Scientist: The target is a STAS/SEC14 domain-containing protein from Plesiocystis pacifica, and the site is a mostly helical surface together with the start of the chain. The binder is a nanobody, numbered sequentially rather than by an antibody scheme.

Target sequence: MKHSMQWHDDLLVVAVEGLVKPEEARSLGLQMIEMLSDVRPRLVLLDYTRMTVALSLETRRATREVAEGLTWDRAAIYGITNINRMVLRVLVTLLGMANNTQFFATEAEARAWLQAHHA

Starting nanobody: QVQLVESVGGLVQPGDSLRLSCAASGPTSSIFLMAWFRQVPGKEREFVSHIFRGGITEYADSVEGRFTISRDSAKRTVYLQMNTLAPEDTAAYYCAAGAEARWNLYDPEDYDSWGQGTLVTVSS

Computed backbone of the complex, before any changes:
């Protein structure tokens, strides 16, 4: 069982499983950049419910490096432990993406937030 | 089945350049990225470069600045321009293609289709 990344209509759904190696973080990040390049709005749902291992220092570095090329209009992250949430919140803040990235306990809350904006 | 055919390699001198090509045929709409790997006898295949369908490229540290990956999407051909070749670049070069949702783009096991390989020899 491995990570997954799939379009569900106009939403890019990414699910993470177990441990994320530095090479995997870089590969997934590059794929996200490619898949989002021609899409508006860029909406991402990140499922961390099956992540079982804290993000290593090396994986955090790889994520930061690839994320410099990554942009989205909204990203919702759910199912993440407090430790990993704190790490990702710091990374998102350093990348200037804190206002369009939110953390939730459940998928239902995450999906509602992604859908809740009105003109 | 996607099929990949590499160009003929060659024997060159240190400092020379060589360009490899890889032509893809079959259900090529499934290709998300194409890559070059290389293998020295007795060692595992190692990542050289890849190019995504949208044009994003990446290179192994050992070849960055000397090698360039590019493509002609109209003909479904990917190229590897190898400049400033050195004896350590001697290897069998393999073209590879992968579909979406790859976990480690530097790992040969994550690629679905492979060419037969082509030998590049840089004299020592």
């Amino acid at each position: 069982m491995k990570h997954s990344m799939q379009w569900h209509d106009d939403l890019l759904v990414v699910a993470v499983e177990g441990l994320v190696k530095p090479e995997e973080a870089r590969s997934l990040g590059l794929q996200m950049i490619e898949m989002l390049s021609d899409v508006r709005p860029r909406l991402v749902l990140l499922d961390y419910t099956r992540m079982t291992v804290a993000l290593s220092l090396e994986t955090r570095r790889a994520t930061r490096e690839v994320a410099e090329g990554l942009t989205w209009d909204r990203a919702a992250i759910y199912g993440i432990t407090n430790i990993n949430r704190m790490v990702l919140r710091v990374l998102v803040t350093l990348l200037g993406m804190a206002n369009n990235t939110q953390f939730f306990a459940t998928e239902a809350e995450a999906r509602a937030w992604l859908q809740a904006h009105h003109a | 089945q996607v099929q990949l055919v590499e160009s003929v390699g060659g024997l060159v001198q240190p400092g020379d350049s060589l360009r490899l090509s890889c032509a893809a045929s079959g259900p090529t709409s499934s290709i998300f990225l194409m890559a070059w790997f290389r293998q020295v006898p007795g060692k595992e295949r190692e990542f050289v470069s890849h190019i995504f369908r949208g044009g994003i490229t990446e290179y192994a540290d050992s070849v960055e600045g000397r090698f360039t990956i590019s493509r002609d999407s109209a003909k479904r051909t990917v190229y590897l321009q190898m400049n400033t070749l050195a004896p350590e670049d001697t290897a069998a070069y393999y073209c590879a293609a992968g579909a979406e949702a790859r976990w480690n783009l530097y790992d040969p096991e994550d690629y679905d289709s492979w060419g037969q390989g082509t030998l590049v020899t840089v004299s020592s």

How do the two meet?

Colleague: Every structure and outcome here is a model's prediction, untested by experiment. The nanobody's F32 in CDR1 and F52, G54 and I56 in CDR2 gather around the target's helical stretch from L30 to M35. CDR3 reaches from target Q31 back to E23 and across to the N-terminus. Each round mutates the best design so far, called the reference.

Scientist: Binder Y106, in CDR3, rests against target E23 and R26. Would Y106→I be an affinity-maturing change?

Colleague: No, it sharply erodes predicted affinity, and no reliable binding pose emerges. Isoleucine probably cannot cover those long, charged side chains as a broad tyrosine ring does.

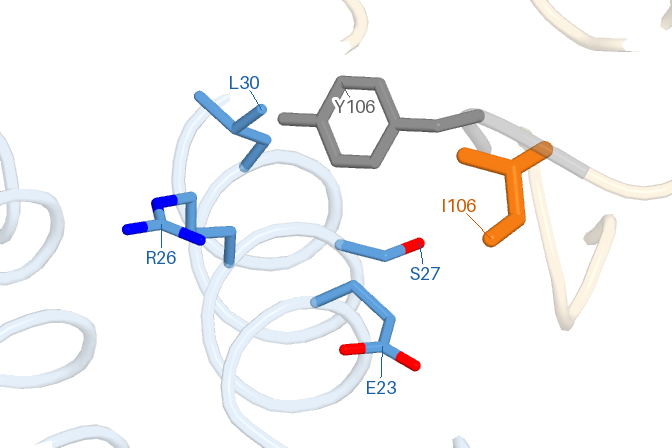
Y106→I, with the old side chain in gray, the new one in orange, and target E23, R26, S27 and L30 in blue. These views use one predicted model apiece and draw its polar contacts as dashes; the text goes by what most predictions agree on, which may be fewer bonds.

Scientist: Binder R102, also in CDR3, makes a backbone hydrogen bond to target Q31. How would a version differing only by R102→S compare?

Colleague: Its predicted affinity is lower than the reference's, and its placement is uncertain. Serine could in principle keep a backbone bond, so that contact alone doesn't explain the loss.

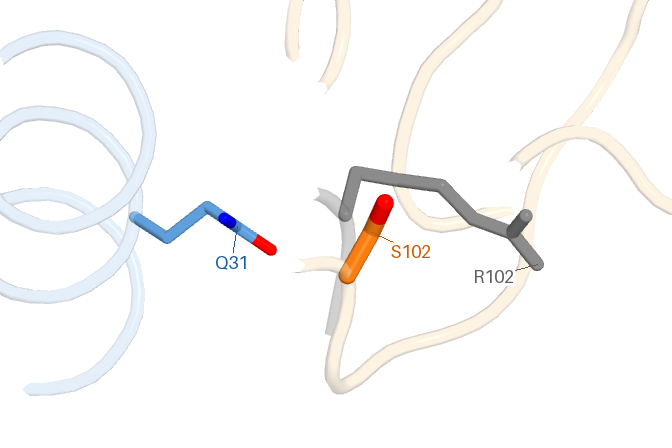
R102→S beside target Q31.

Scientist: Binder F32 lies against target Q31, E34 and M35, while binder A101 has a backbone hydrogen bond to Q31. Does F32→L + A101→D disrupt association?

Colleague: Yes, severe disruption is predicted, with no dependable pose. Leucine may cover too little of the helix, or aspartate may bring an unwelcome charge near target E34. The pair doesn't separate those possibilities.

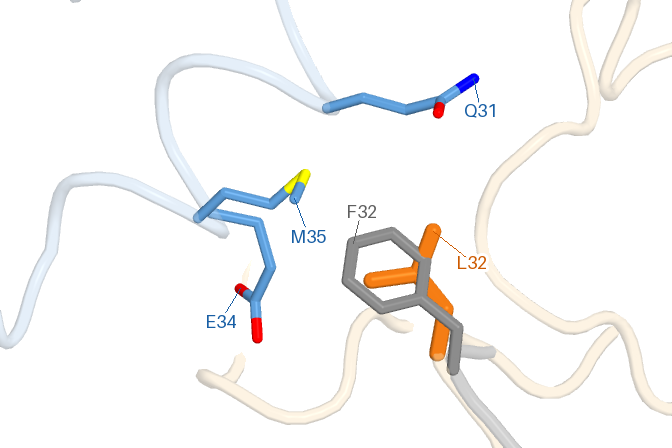
F32→L with target Q31, E34 and M35.

Scientist: In CDR3, W103 touches target K2, H3, S4 and L28. Binder L105 touches target S27 and Q31, with a backbone hydrogen bond to S27. Would W103→V + L105→H mature affinity?

Colleague: No, computed affinity falls steeply, and the nanobody cannot be placed with confidence. Valine has far less reach than tryptophan, and histidine makes a hydrophobic position polar. Either could be responsible.

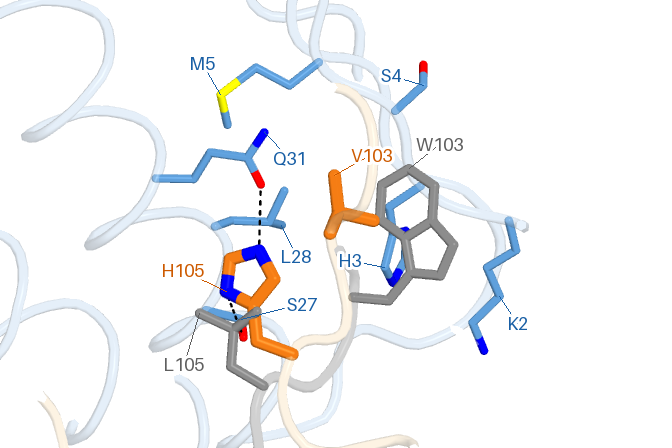
W103→V + L105→H among target K2, H3, S4, M5, S27, L28 and Q31.

Scientist: Imagine R102→D + L105→T, at the binder positions with backbone bonds to target Q31 and S27, respectively. How would affinity compare?

Colleague: It is predicted to be far lower, with no trustworthy arrangement to inspect. The charge reversal could hurt, as could replacing leucine with a shorter, more polar side chain.

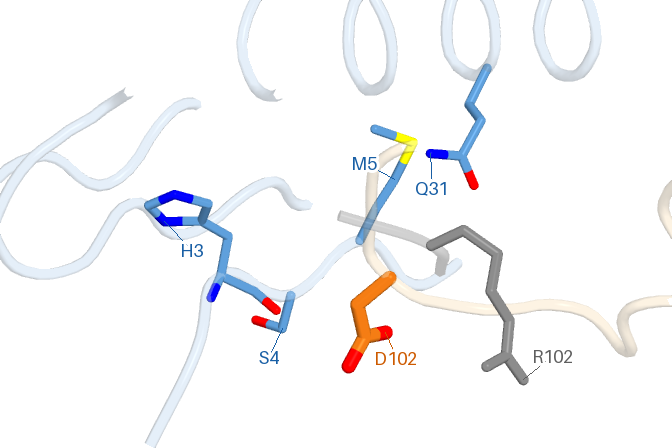
R102→D, with the variant laid onto the earlier design's pose, near target H3, S4, M5 and Q31.

Scientist: Binder I31 and L33 flank F32 in CDR1, and neither touches the target consistently. Does I31→L + L33→A disrupt association?

Colleague: No, association is predicted to improve, and this becomes the reference. Neither new residue makes a steady target contact, and binder L105 even loses its packing against target S27, so the contacts don't explain the gain. One or both mutations might help the loops settle into a shape that suits the helix.

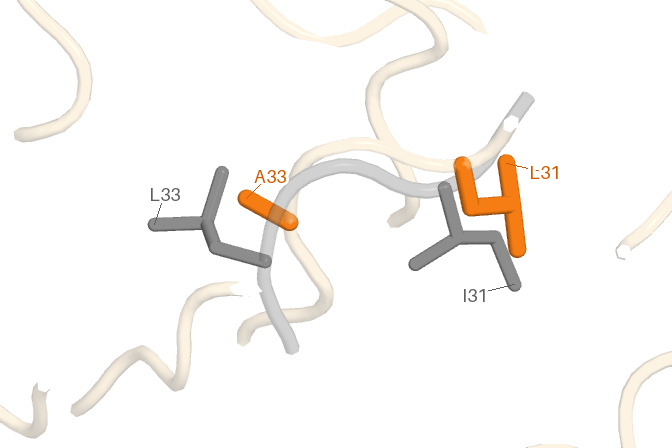
I31→L + L33→A, with no target residue close enough to be drawn.

Scientist: In this reference, binder W103 packs against and hydrogen-bonds to target H3 and E24, while binder F32 still meets target Q31, E34 and M35. Would F32→H + W103→Y count as affinity maturation?

Colleague: No, it erodes modelled affinity. Binder H32 touches and hydrogen-bonds to Q31 but gives up E34 and M35. Binder Y103 lies against target K2, H3 and E24 without tryptophan's hydrogen bonds. The new bond seems insufficient to offset the losses, though neither mutation can be blamed alone.

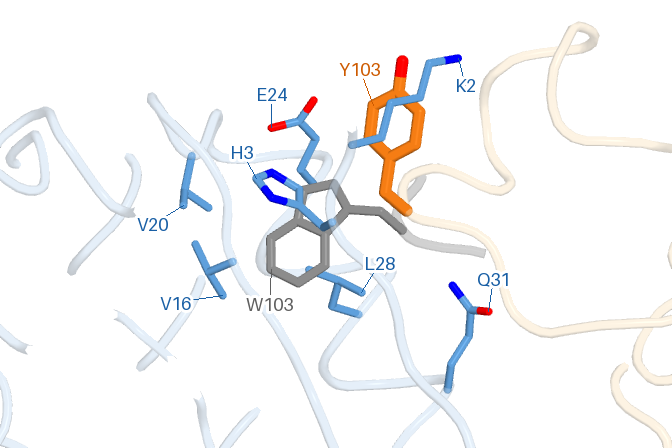
W103→Y with target K2, H3, V16, V20, E24, L28 and Q31.

Scientist: Binder F52 covers target L30, Q31 and E34, sharing Q31 and E34 with binder F32. How would F32→Y + F52→Y compare with the reference?

Colleague: Much weaker binding is expected, and no convincing pose appears. Each ring gains only a hydroxyl, which suggests that at least one position lacks room for it or pays a price for burying a polar group.

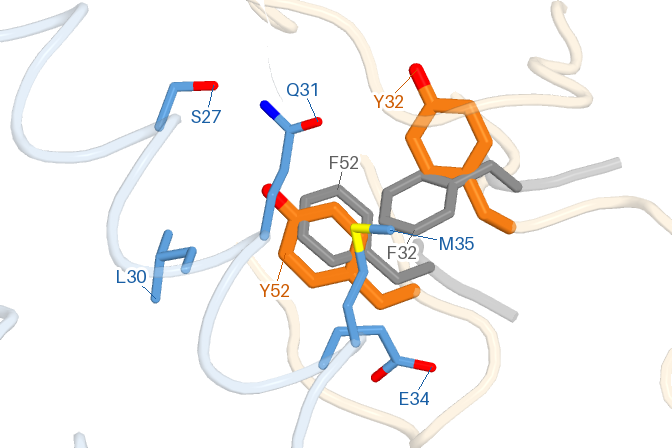
F32→Y + F52→Y with target S27, L30, Q31, E34 and M35.

Scientist: Binder R102 has its backbone bond to target Q31, and binder W103 its bonds to target H3 and E24. Does R102→E + W103→F disrupt association?

Colleague: Yes, heavily, according to the prediction, which leaves the binding geometry unresolved. Glutamate reverses a charge near a fairly acidic helix, while phenylalanine is smaller than tryptophan and lacks its hydrogen-bond donor. Both might contribute.

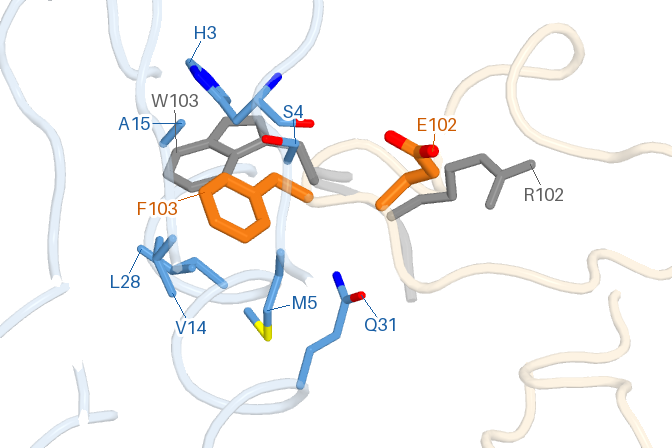
R102→E + W103→F near target H3, S4, M5, V14, A15, L28 and Q31.

Scientist: Binder G98, near the start of CDR3, has no lasting contact with the target. Would G98→V mature affinity?

Colleague: Yes, predicted affinity rises, and V98 joins L31 and A33 in the reference. Valine makes no lasting contact either, so the benefit is presumably indirect. It allows fewer backbone shapes than glycine and might steady the loop.

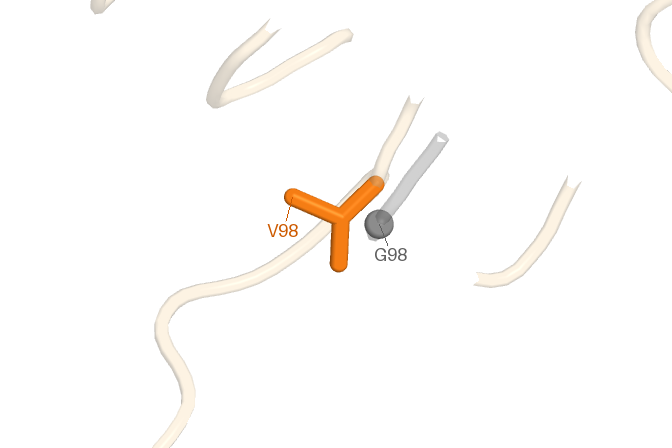
G98→V, with no target residue near enough to show.

Scientist: Binder Y106 now rests on target S27 as well as E23 and R26. If only Y106→R differs, how does affinity compare?

Colleague: It is computed to be far below the reference's. Arginine holds no steady contact with the target, although it could in principle pair with E23. Repulsion from R26 is possible, but losing tyrosine's particular shape and chemistry would account for both this result and the isoleucine one.

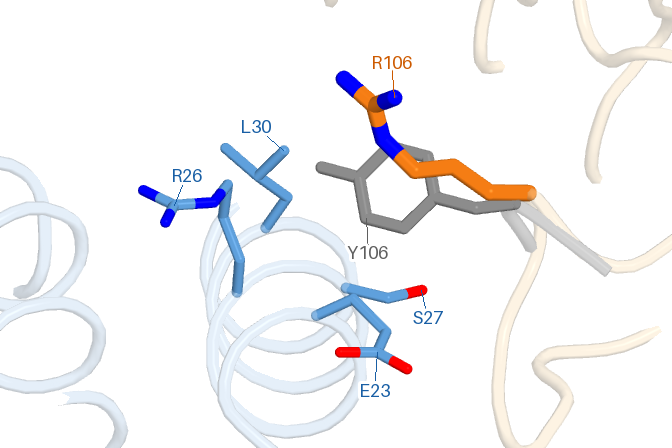
Y106→R with target E23, R26, S27 and L30.

Scientist: Binder D110, later in CDR3, doesn't consistently touch the target. Does D110→N disrupt association?

Colleague: No, modelled association is promoted, and N110 is carried forward with L31, A33 and V98. Asparagine gains no regular target contact. It removes a negative charge while keeping a similar size, which might ease the approach to the target's glutamates or alter interactions within the loop.

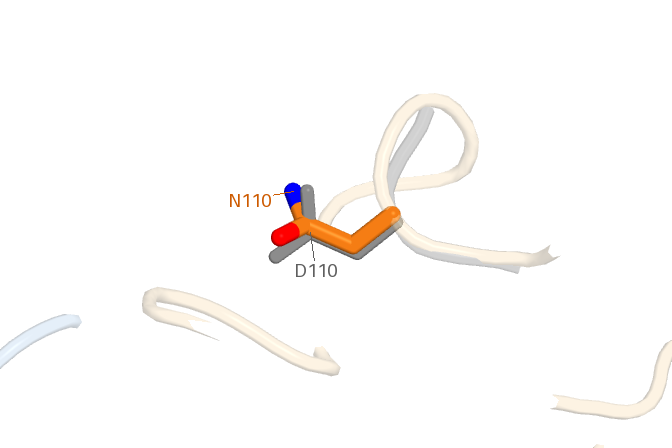
D110→N, with no target residue within drawing distance.

Scientist: In CDR2, E58 now leans on target L30, while binder F52 covers target L30, Q31 and E34. Would F52→V + E58→F be affinity-maturing?

Colleague: No, a large loss of affinity is predicted, without a credible pose. Valine may leave a gap where the ring lay, or the new phenylalanine may crowd L30. Their separate effects are unknown.

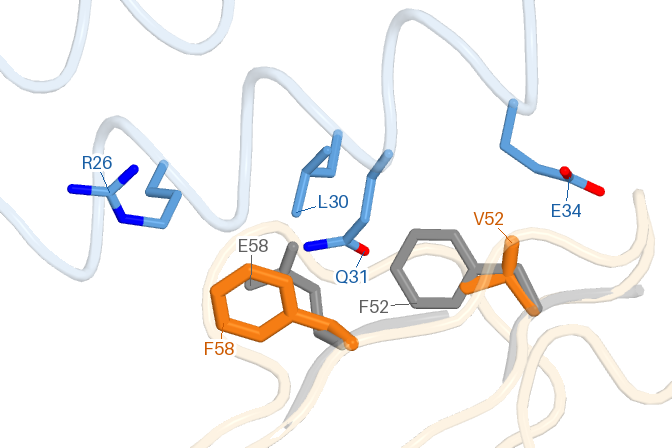
F52→V + E58→F, with the variant overlaid on the earlier design's pose, beside target R26, L30, Q31 and E34.

Scientist: Imagine changing only R102→T, where the binder has that backbone bond to target Q31. How would it compare?

Colleague: Predicted affinity is lower than the reference's. Threonine keeps the bond, so the contacts again offer no explanation. Taken with serine, this suggests that arginine's length, charge or influence on loop shape is useful.

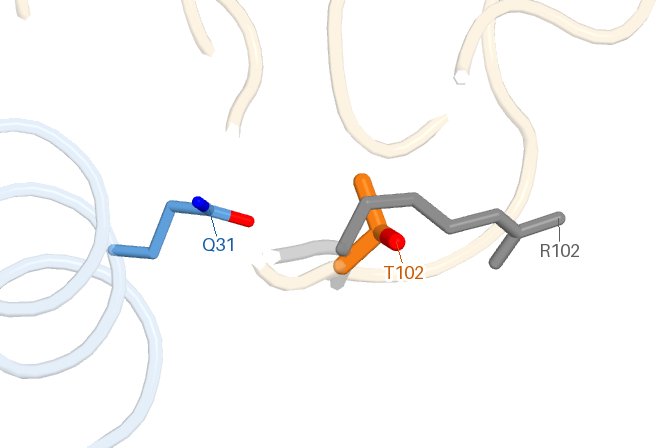
R102→T beside target Q31.

Scientist: In CDR3, N104 touches target E24. Binder L105 touches target Q31 and keeps its backbone bond to target S27. Does N104→T + L105→F disrupt association?

Colleague: Yes, predicted association is much weaker. Binder T104 meets E24 and S27, and F105 still meets Q31, but the backbone bond is gone. Binder A101 also loses the contact it has with target M35 in the reference. One or both mutations may shift the loop, with costs beyond the mutated positions.

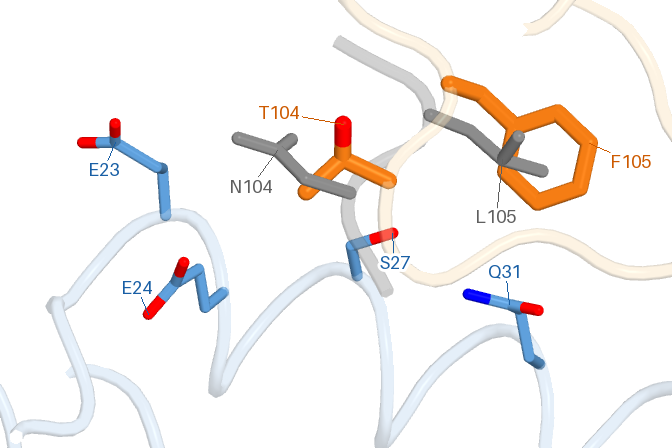
N104→T + L105→F with target E23, E24, S27 and Q31.

Scientist: Binder L105 engages target S27 and Q31, and binder Y106 spans target E23, R26 and S27. Would L105→I + Y106→G mature affinity?

Colleague: No, expected affinity drops greatly, and the complex has no well-defined arrangement. Glycine removes the ring and adds flexibility, so the loss fits the other tyrosine replacements. Isoleucine's branching near the backbone could also contribute.

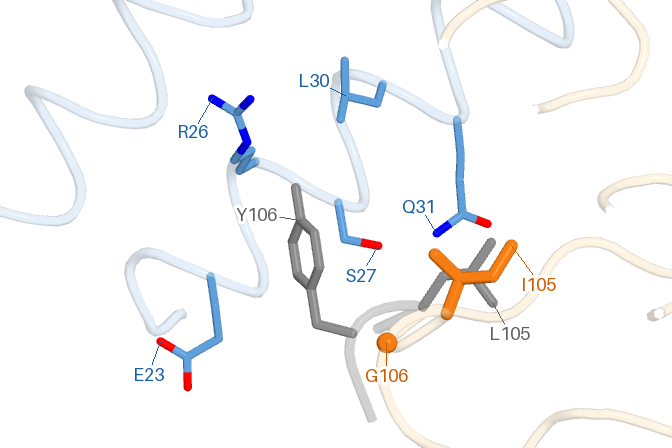
L105→I + Y106→G with target E23, R26, S27, L30 and Q31.

Scientist: Binder G54, in CDR2, makes a backbone hydrogen bond to target E34. How would G54→D alone compare?

Colleague: Its modelled affinity is far lower, and no reliable pose is found. Aspartate probably brings bulk and negative charge too close to E34. The loop may also need a backbone shape that glycine adopts more easily.

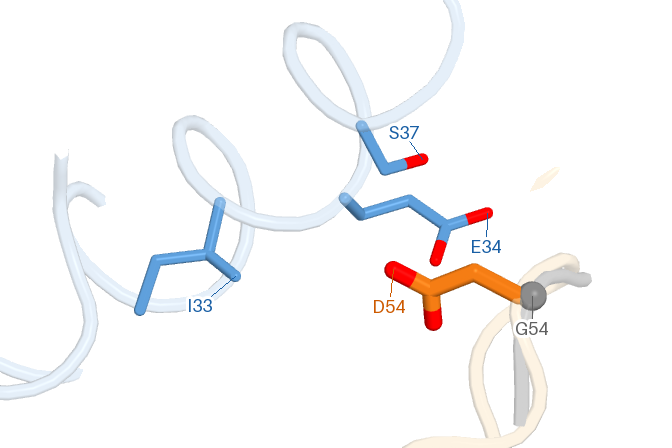
G54→D, with the variant placed on the earlier design's pose, near target I33, E34 and S37.

Scientist: Binder F32 sits against target Q31, E34 and M35, and binder Y106 against target E23, R26 and S27. Does F32→Y + Y106→F disrupt association?

Colleague: Yes, the predicted disruption is large. Yet both rings keep their partners, and Y32 adds a hydrogen bond to Q31, so the contacts don't account for it. F32→Y also appears in an earlier losing pair, but it is never isolated, and the hydroxyl removed from Y106 could matter too.

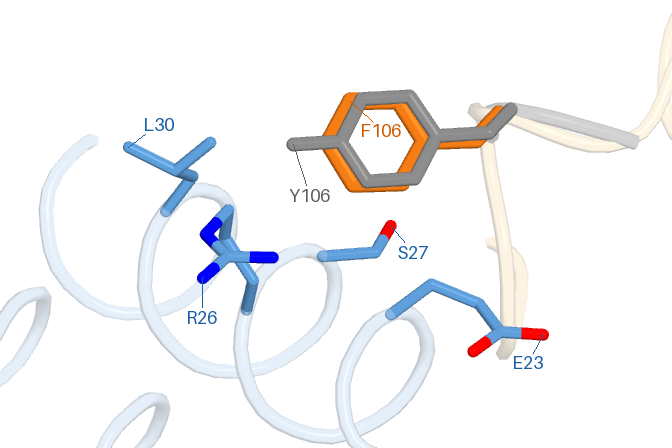
Y106→F with target E23, R26, S27 and L30.

Scientist: Which design is best overall?

Colleague: The one carrying I31→L + L33→A + G98→V + D110→N. It is predicted to bind far better than the starting nanobody, with a confidently modelled interface.

Final nanobody: QVQLVESVGGLVQPGDSLRLSCAASGPTSSLFAMAWFRQVPGKEREFVSHIFRGGITEYADSVEGRFTISRDSAKRTVYLQMNTLAPEDTAAYYCAAVAEARWNLYDPENYDSWGQGTLVTVSS

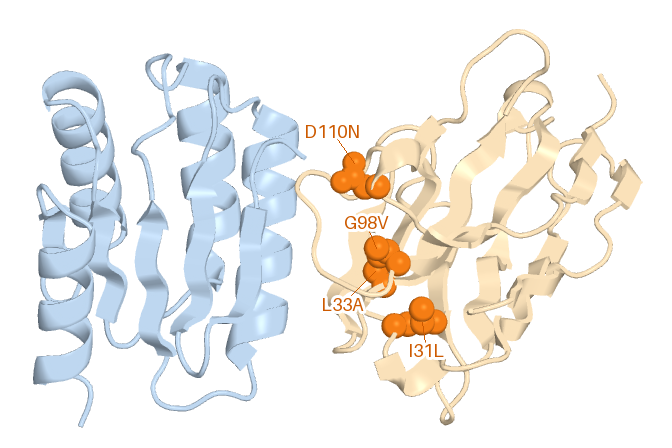
The whole final complex, with the target in pale blue, the binder in pale orange, and side chains that differ from the start as orange spheres.

Scientist: What does this target want from a binder?

Colleague: The predictions favor aromatic rings laid against the helix, supported by backbone hydrogen bonds. That means phenylalanines at binder positions 32 and 52 around target Q31 and E34, tyrosine at 106 over target E23, R26 and S27, and tryptophan at 103 against target K2, H3 and E24. The backbone bonds come from the binder's tiny G54, long cationic R102 and aliphatic L105, reaching target E34, Q31 and S27, respectively. Binder I56, E58, A101 and N104 add packing. The evidence is most direct for G54, R102 and Y106, which are mutated singly, while that for F32, F52, W103 and L105 comes from pairs.

The predictions argue against shrinking the rings, adding hydroxyls to both phenylalanines, putting an acid at 54, or replacing R102 with a short polar residue. They favor keeping the contact residues and tuning loop positions that make no steady target contact: leucine at 31 together with alanine at 33, valine at 98, and neutral asparagine at 110.